Q: How does a nanobody hold on to a site where greasy helical surface lies among lysines, arginines and acidic side chains? The target is bacterial fluorescence recovery protein.

Target sequence: MNEVEWSDTEKEIAKEAFNKAYVREVNNLIKEVRELANSISELNHLWQLHDFLSARRHEIDGKYDYRDSVLIFVFARLVNEGLLDIKELEGLNKDKLIKIAALARMQNFT

Starting nanobody: QVQLVETGGGLVQPGGSLRLSCTASGFTVGDSTMYWVRQAPGKGLEWLSGIEKGSDKTSYARSVKGRFTISRDNAKNTLYLQMNSLQPDDTAVYFCVKEEVSDDGDEATLYWGQGTQVTVSS

This is the structural model for those sequences.
């Protein structure tokens, strides 16, 4: 595949979808933190919350990578995780949508 | 018939290195866009790296850039992932993936290996 190009229209669609997924991610994190905080009864529960937050920050910083060259994979992961519906990417060129859809259909292997 | 077989996984200490191999049959690795993807316990699939067909162009996820290197050897028909500075967060099943786009550009199909387990633990 040659270098991926994003038109001005595609950039607008991508930016909106990226921001929507990020807001959903943050809202999910806030909910999880409230649940963990409600169950704190010992000091080690506080350290578990700290470890949880540290891990989630590193994960989010790596996941939300807005570089044109990797954006297809970012969206595929977000769709796979349920943070984005592929319909929210309507308007991207077919070549991008077919790759996002194919990558997003990857199932957990256990 | 397209087949991908990953090898080279195992147990390694934090800070260690591993080199994963993906031996392909039924196609030439140099003629295909290929990826490395991993799945950590209880997590979704994470794309790590890609190498474009017909070129040396590579790309990396932010989480592995500078630590992992994708490469291929067309004479051995093998794709590689060199993994350095491994940490417990790198524990996962690692998959080799071949992308195929139809001649008319209407469909993309992914072919997967069985995966190889990498465990980073003291």
């Amino acid at each position: 595949m040659n270098e991926v190009e994003w038109s001005d229209t595609e950039k607008e669609i991508a930016k909106e979808a990226f921001n929507k997924a990020y807001v959903r991610e943050v809202n999910n994190l806030i909910k999880e933190v409230r649940e963990l905080a409600n169950s704190i009864s010992e000091l080690n529960h506080l350290w578990q919350l700290h470890d949880f937050l540290s891990a989630r920050r590193h994960e989010i910083d790596g996941k939300y990578d807005y570089r044109d060259s990797v954006l297809i994979f970012v969206f595929a992961r977000l769709v796979n995780e349920g943070l984005l519906d592929i319909k929210e990417l309507e308007g991207l060129n077919k070549d991008k949508l077919i790759k996002i859809a194919a990558l997003a259909r990857m199932q957990n292997f256990t | 018939q397209v087949q991908l077989v990953e090898t080279g996984g195992g147990l390694v200490q934090p800070g260690g290195s591993l080199r994963l191999s993906c031996t392909a049959s039924g196609f030439t690795v140099g003629d295909s866009t290929m990826y490395w993807v991993r799945q950590a316990p209880g997590k979704g699939l994470e794309w790590l790296s890609g190498i474009e067909k017909g070129s040396d162009k590579t790309s990396y996820a932010r989480s592995v850039k500078g630590r992992f290197t994708i490469s291929r050897d067309n004479a051995k028909n093998t794709l590689y992932l060199q993994m350095n500075s491994l940490q417990p967060d790198d524990t996962a099943v690692y998959f080799c993936v071949k992308e195929e786009v139809s001649d008319d550009g209407d469909e993309a199909t992914l072919y997967w290996g069985q995966g190889t387990q990498v465990t980073v633990s003291s």

A: It has to cover the nonpolar surface without leaving buried charges unpaired. At the start, binder Y35, W47, L110 and W112 lie against hydrophobic target residues, including F73, L103 and M106, with salt bridges around them. Numbering runs sequentially along each chain and follows no antibody scheme. Every structure and binding effect here is computed, not measured.

Q: With the starting design as the baseline, what does D106->I in CDR3 do?

A: It ranks lower. The aspartate forms a salt bridge with target K94, which isoleucine cannot do. That loss is a likely cause, though the variant has no reliable binding geometry to inspect.

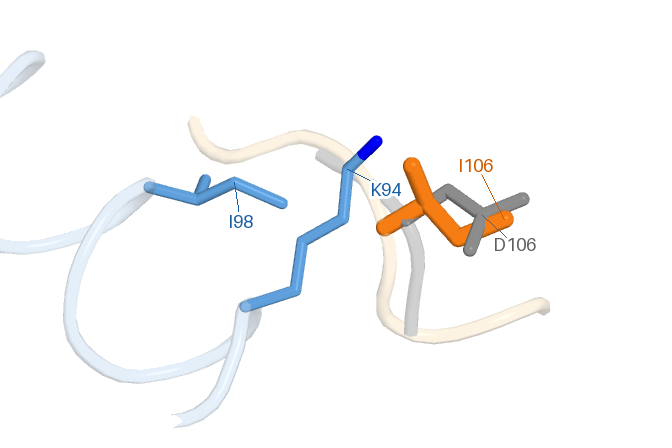
D106->I near target K94 and I98, with the old side chain gray, the new one orange and target residues blue. The close-ups each come from a single predicted structure, whose polar contacts are dashed; the discussion ignores those that don't recur across predictions.

Q: What about E99->D/G105->L, both in CDR3?

A: The pair is computed to be unfavorable. Binder E99 pairs with target K99, while G105 only grazes target K94 and I98. A shorter acid might reach poorly, or leucine might crowd the loop, but the variant's placement is uncertain.

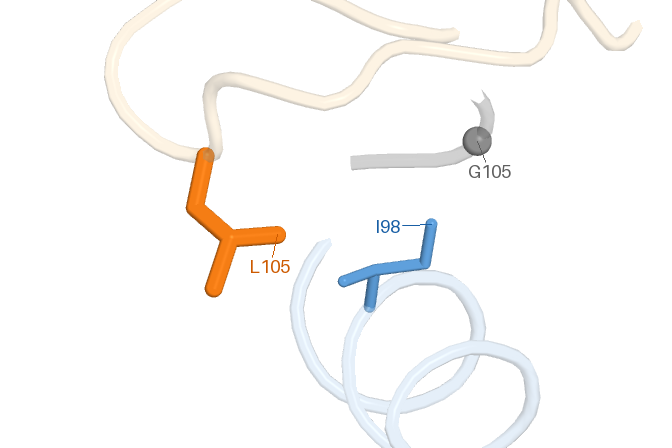
G105->L beside target I98, with the variant superimposed on the earlier pose.

Q: And S59->R/E99->D?

A: This also ranks lower, with no dependable pose. Binder S59, in CDR2, has no lasting contact to lose. The shortened acid recurs here, which casts suspicion on it without isolating it.

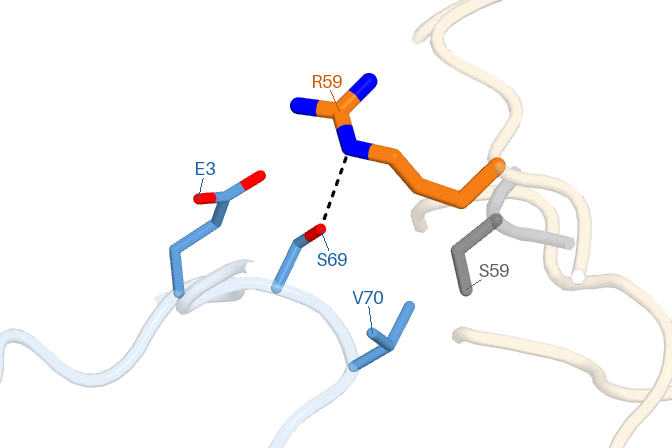
S59->R with target E3, S69 and V70.

Q: How does S59->V/A108->I fare?

A: The modelled interaction gets stronger, and this becomes the baseline. V59 now touches target M1 and S69. In CDR3, alanine reaches only target I98, whereas isoleucine spans I98, K99 and A102. Binder Y35 also gains a hydrogen bond to target K99, while binder E99 loses its packing against that lysine. Added nonpolar contact probably helps, but either change could be responsible.

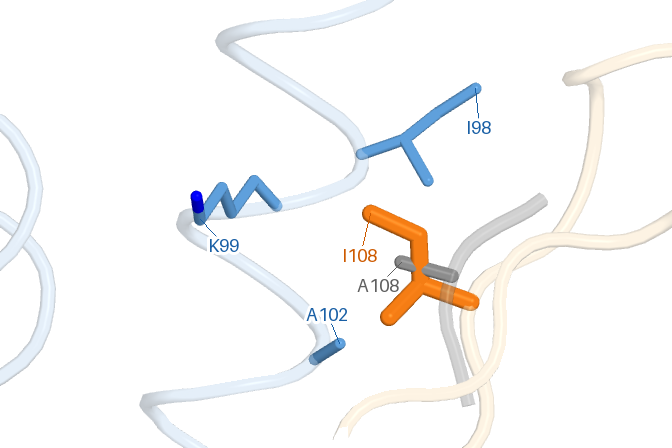
A108->I with target I98, K99 and A102.

Q: From there, what happens with K57->R/I108->V?

A: The ranking is about level, so the baseline stays. In CDR2, K57 merely brushes target M1 and E3, whereas arginine hydrogen-bonds to the M1 backbone. Valine keeps target I98 and A102 but lets go of K99. The effects may cancel, or both may be small.

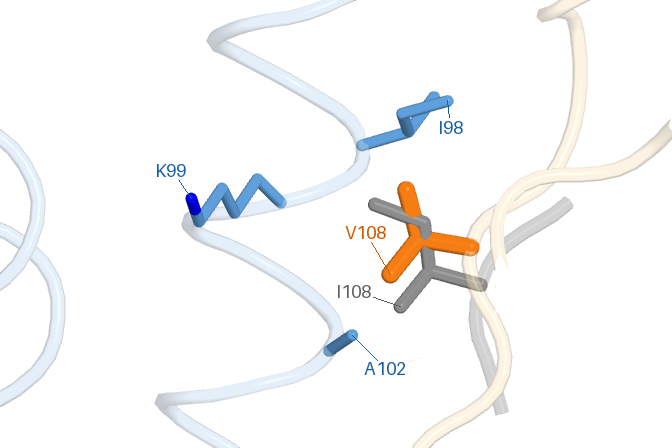
I108->V with target I98, K99 and A102.

Q: What does Y35->Q do in CDR1?

A: It ranks far lower. The tyrosine rests against target M1, F73 and L103 and hydrogen-bonds to K99. Glutamine can form hydrogen bonds but lacks the broad ring, which may be why no convincing arrangement emerges.

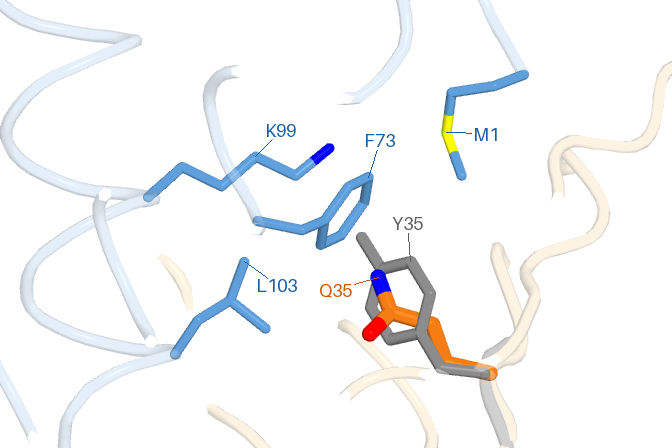
Y35->Q superimposed on the earlier pose, with target M1, F73, K99 and L103.

Q: And L110->F in CDR3?

A: That is computed to be favorable and joins the baseline. Leucine at this stage contacts only target L103, while phenylalanine covers A102, L103 and M106. Framework L45 also picks up target Q107. The larger, flat side chain seems to suit this nonpolar stretch of helix.

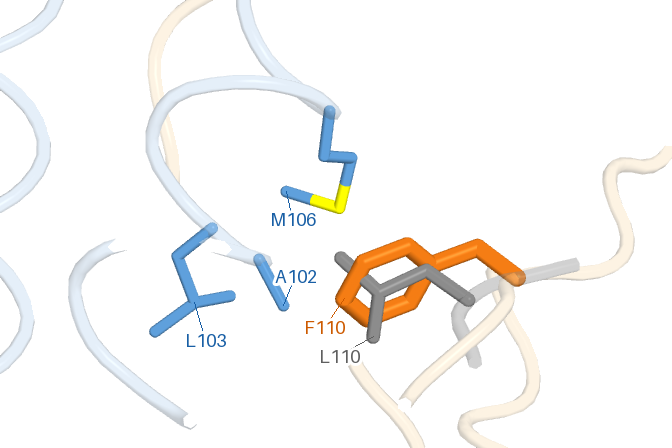
L110->F with target A102, L103 and M106.

Q: What comes of Y35->F?

A: The modelled interaction weakens. Without the hydroxyl, the hydrogen bond to target K99 disappears, and the ring trades target F73 for M106 while keeping L103. New framework contacts, including salt bridges to target E59 and R77, do not compensate. The hydroxyl may help position the ring.

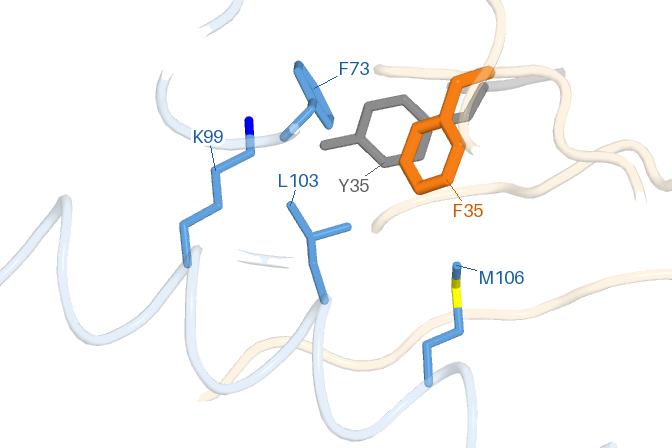
Y35->F with target F73, K99, L103 and M106.

Q: How about Y35->L?

A: Leucine ranks below the baseline. The binder shifts, and residue 35 keeps no consistent contact with the target. Hydrophobicity alone apparently cannot replace tyrosine's reach to target F73, L103 and K99.

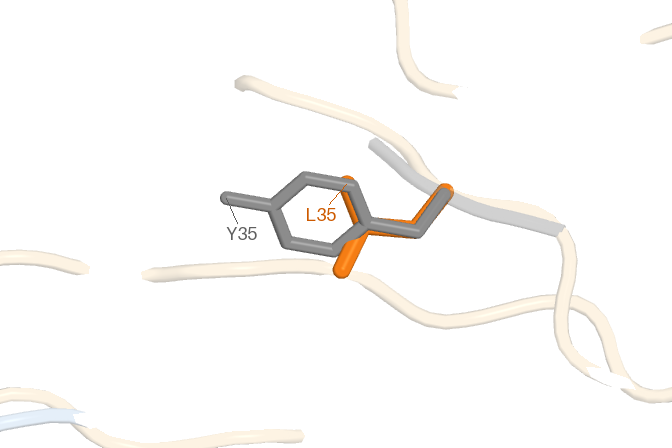
Y35->L, with the old binder superimposed on the new pose and no target residue near enough to draw.

Q: What is the effect of E99->I?

A: It is computed to be strongly unfavorable, and the binder's position becomes uncertain. This single change removes the salt bridge to target K99, suggesting that the lysine needs a charged partner.

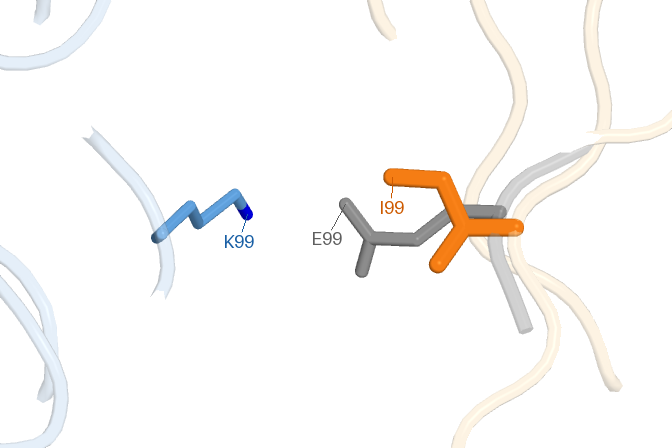
E99->I superimposed on the earlier pose, beside target K99.

Q: And V59->S/I108->V?

A: The modelled interaction gets much weaker. V59 leans on target F73 in the baseline, but serine finds no stable partner. Residue 108 loses target I98 and K99, keeping only A102, and binder Y35 loses target L103. The earlier tolerance of V108 points toward position 59, although that variant had a different companion change and baseline.

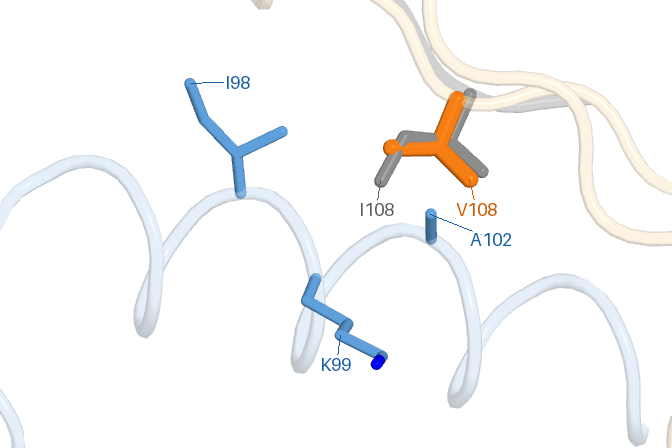
I108->V beside target I98, K99 and A102.

Q: Where does K57->Y/F110->S land?

A: It ranks far lower, without a trustworthy pose. K57 only skims target M1, whereas F110 covers target A102, L103 and M106. Replacing that ring with a small polar group is the likelier cause, but the new tyrosine could contribute.

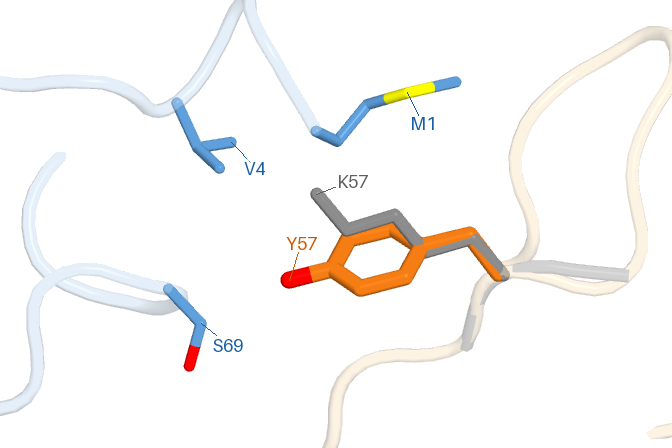
K57->Y superimposed on the earlier pose, with target M1, V4 and S69.

Q: What about I108->E?

A: It is computed to be highly unfavorable, and no reliable complex results. Target K99 might seem to invite an acid, but isoleucine also lies against target I98 and A102. A carboxylate there would probably shed water for little return.

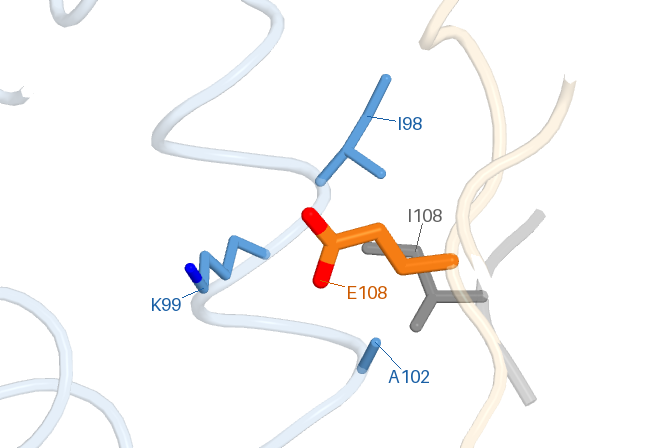
I108->E with target I98, K99 and A102.

Q: And I108->L?

A: Leucine ranks far lower too. It touches the same target residues as isoleucine, I98, K99 and A102, so the contacts do not explain the drop. The different branching may matter.

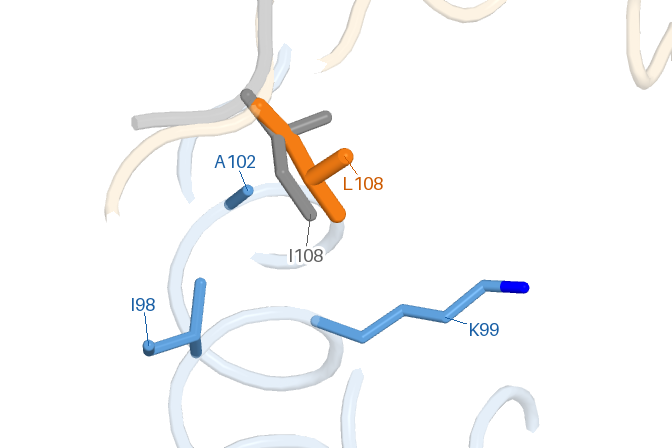
I108->L with target I98, K99 and A102.

Q: How does Y35->I compare?

A: The modelled interaction weakens greatly. Isoleucine keeps none of tyrosine's contacts, and the binder repositions. Binder V37 and L45 meet target F73 in place of W47, while target R67 gains a salt bridge to binder E46 and loses its hydrogen bond to the Y60 backbone. Tyrosine thus appears to help set the binder's orientation.

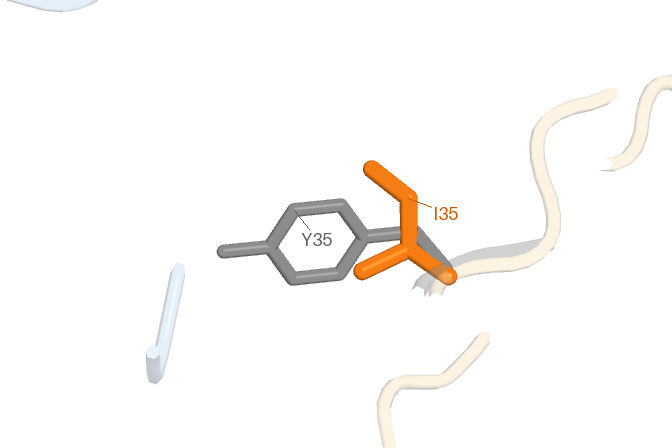
Y35->I, with the old binder overlaid on the new pose and no target residue within drawing range.

Q: What does I108->Q give?

A: A much lower ranking. Glutamine retains target K99 but loses I98 and A102, and binder Y35 slips off target L103. A salt bridge appears between binder K43 and target E59, yet seems a poor exchange for the nonpolar contact.

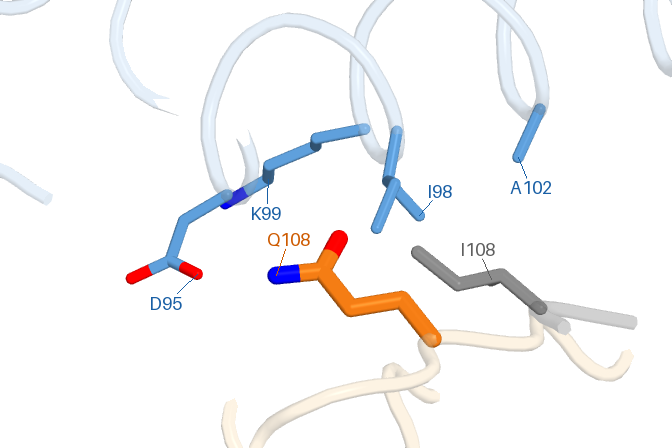
I108->Q with target D95, I98, K99 and A102.

Q: What happens with E52->Y in CDR2?

A: It ranks higher and becomes the baseline. Glutamate hardly reaches target M1 and E3, whereas tyrosine lies against E3 and hydrogen-bonds to it. Swapping a like charge for a hydrogen-bond donor plausibly suits this acidic neighbor.

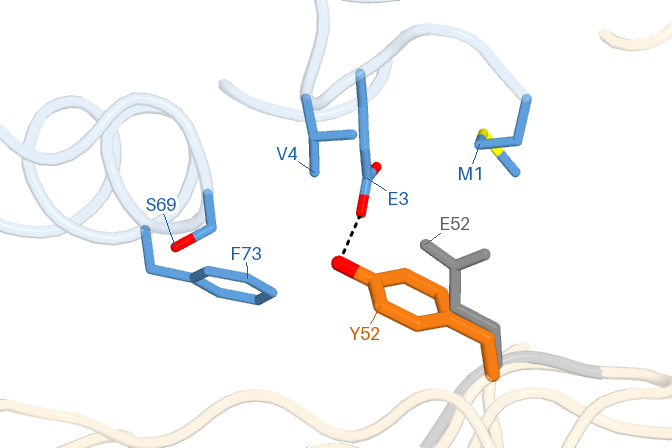
E52->Y with target M1, E3, V4, S69 and F73.

Q: And Y35->D?

A: That is computed to be very unfavorable. Aspartate only grazes target F73 and loses L103 and K99. Binder Y52 also loses its hydrogen bond to target E3, which now pairs with binder K57. A short, charged group seems ill suited to the surface the ring covers.

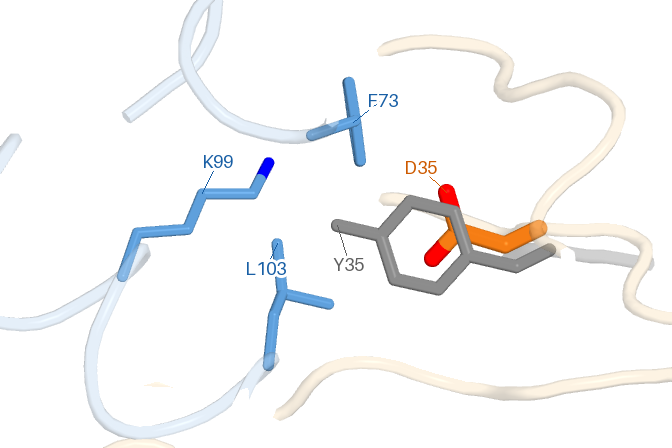
Y35->D with target F73, K99 and L103.

Q: Which design comes out best overall?

A: The one carrying E52->Y/S59->V/A108->I/L110->F. It ranks far higher than the start, and its interface is predicted with confidence.

Final sequence: QVQLVETGGGLVQPGGSLRLSCTASGFTVGDSTMYWVRQAPGKGLEWLSGIYKGSDKTVYARSVKGRFTISRDNAKNTLYLQMNSLQPDDTAVYFCVKEEVSDDGDEITFYWGQGTQVTVSS

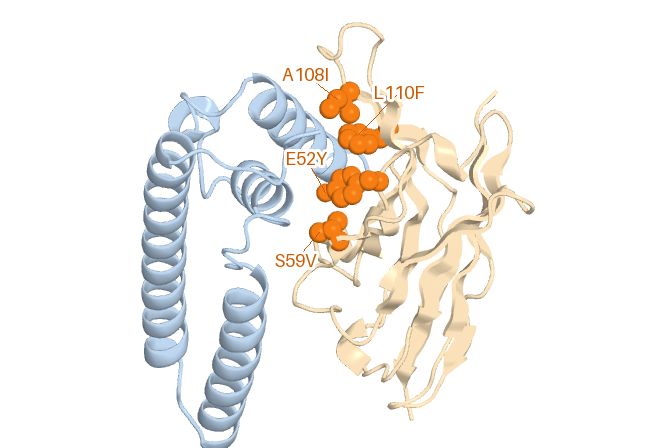
The whole final complex, with the target pale blue, the binder pale orange and side chains that differ from the start as orange spheres.

Q: So what does this target want from a binder?

A: The predictions favor closely fitted hydrophobic side chains: isoleucine at binder 108 against target I98, K99 and A102, phenylalanine at 110 over target A102, L103 and M106, and probably valine at 59 beside target S69 and F73. They favor tyrosine where packing and hydrogen bonding are both available, at 35 facing target F73, L103 and K99, and at 52 facing target E3. Binder E99 and D106 are best kept as partners for target K99 and K94. Framework L45, W47, Y60, R62 and W112 complete the modelled interface, though no variant tests them.

The predictions argue against replacing Y35, even with phenylalanine, against making either of those acids hydrophobic, and against polar side chains at 108 and probably 110. Shape seems to count alongside hydrophobicity, since even leucine is a poor substitute for isoleucine at 108.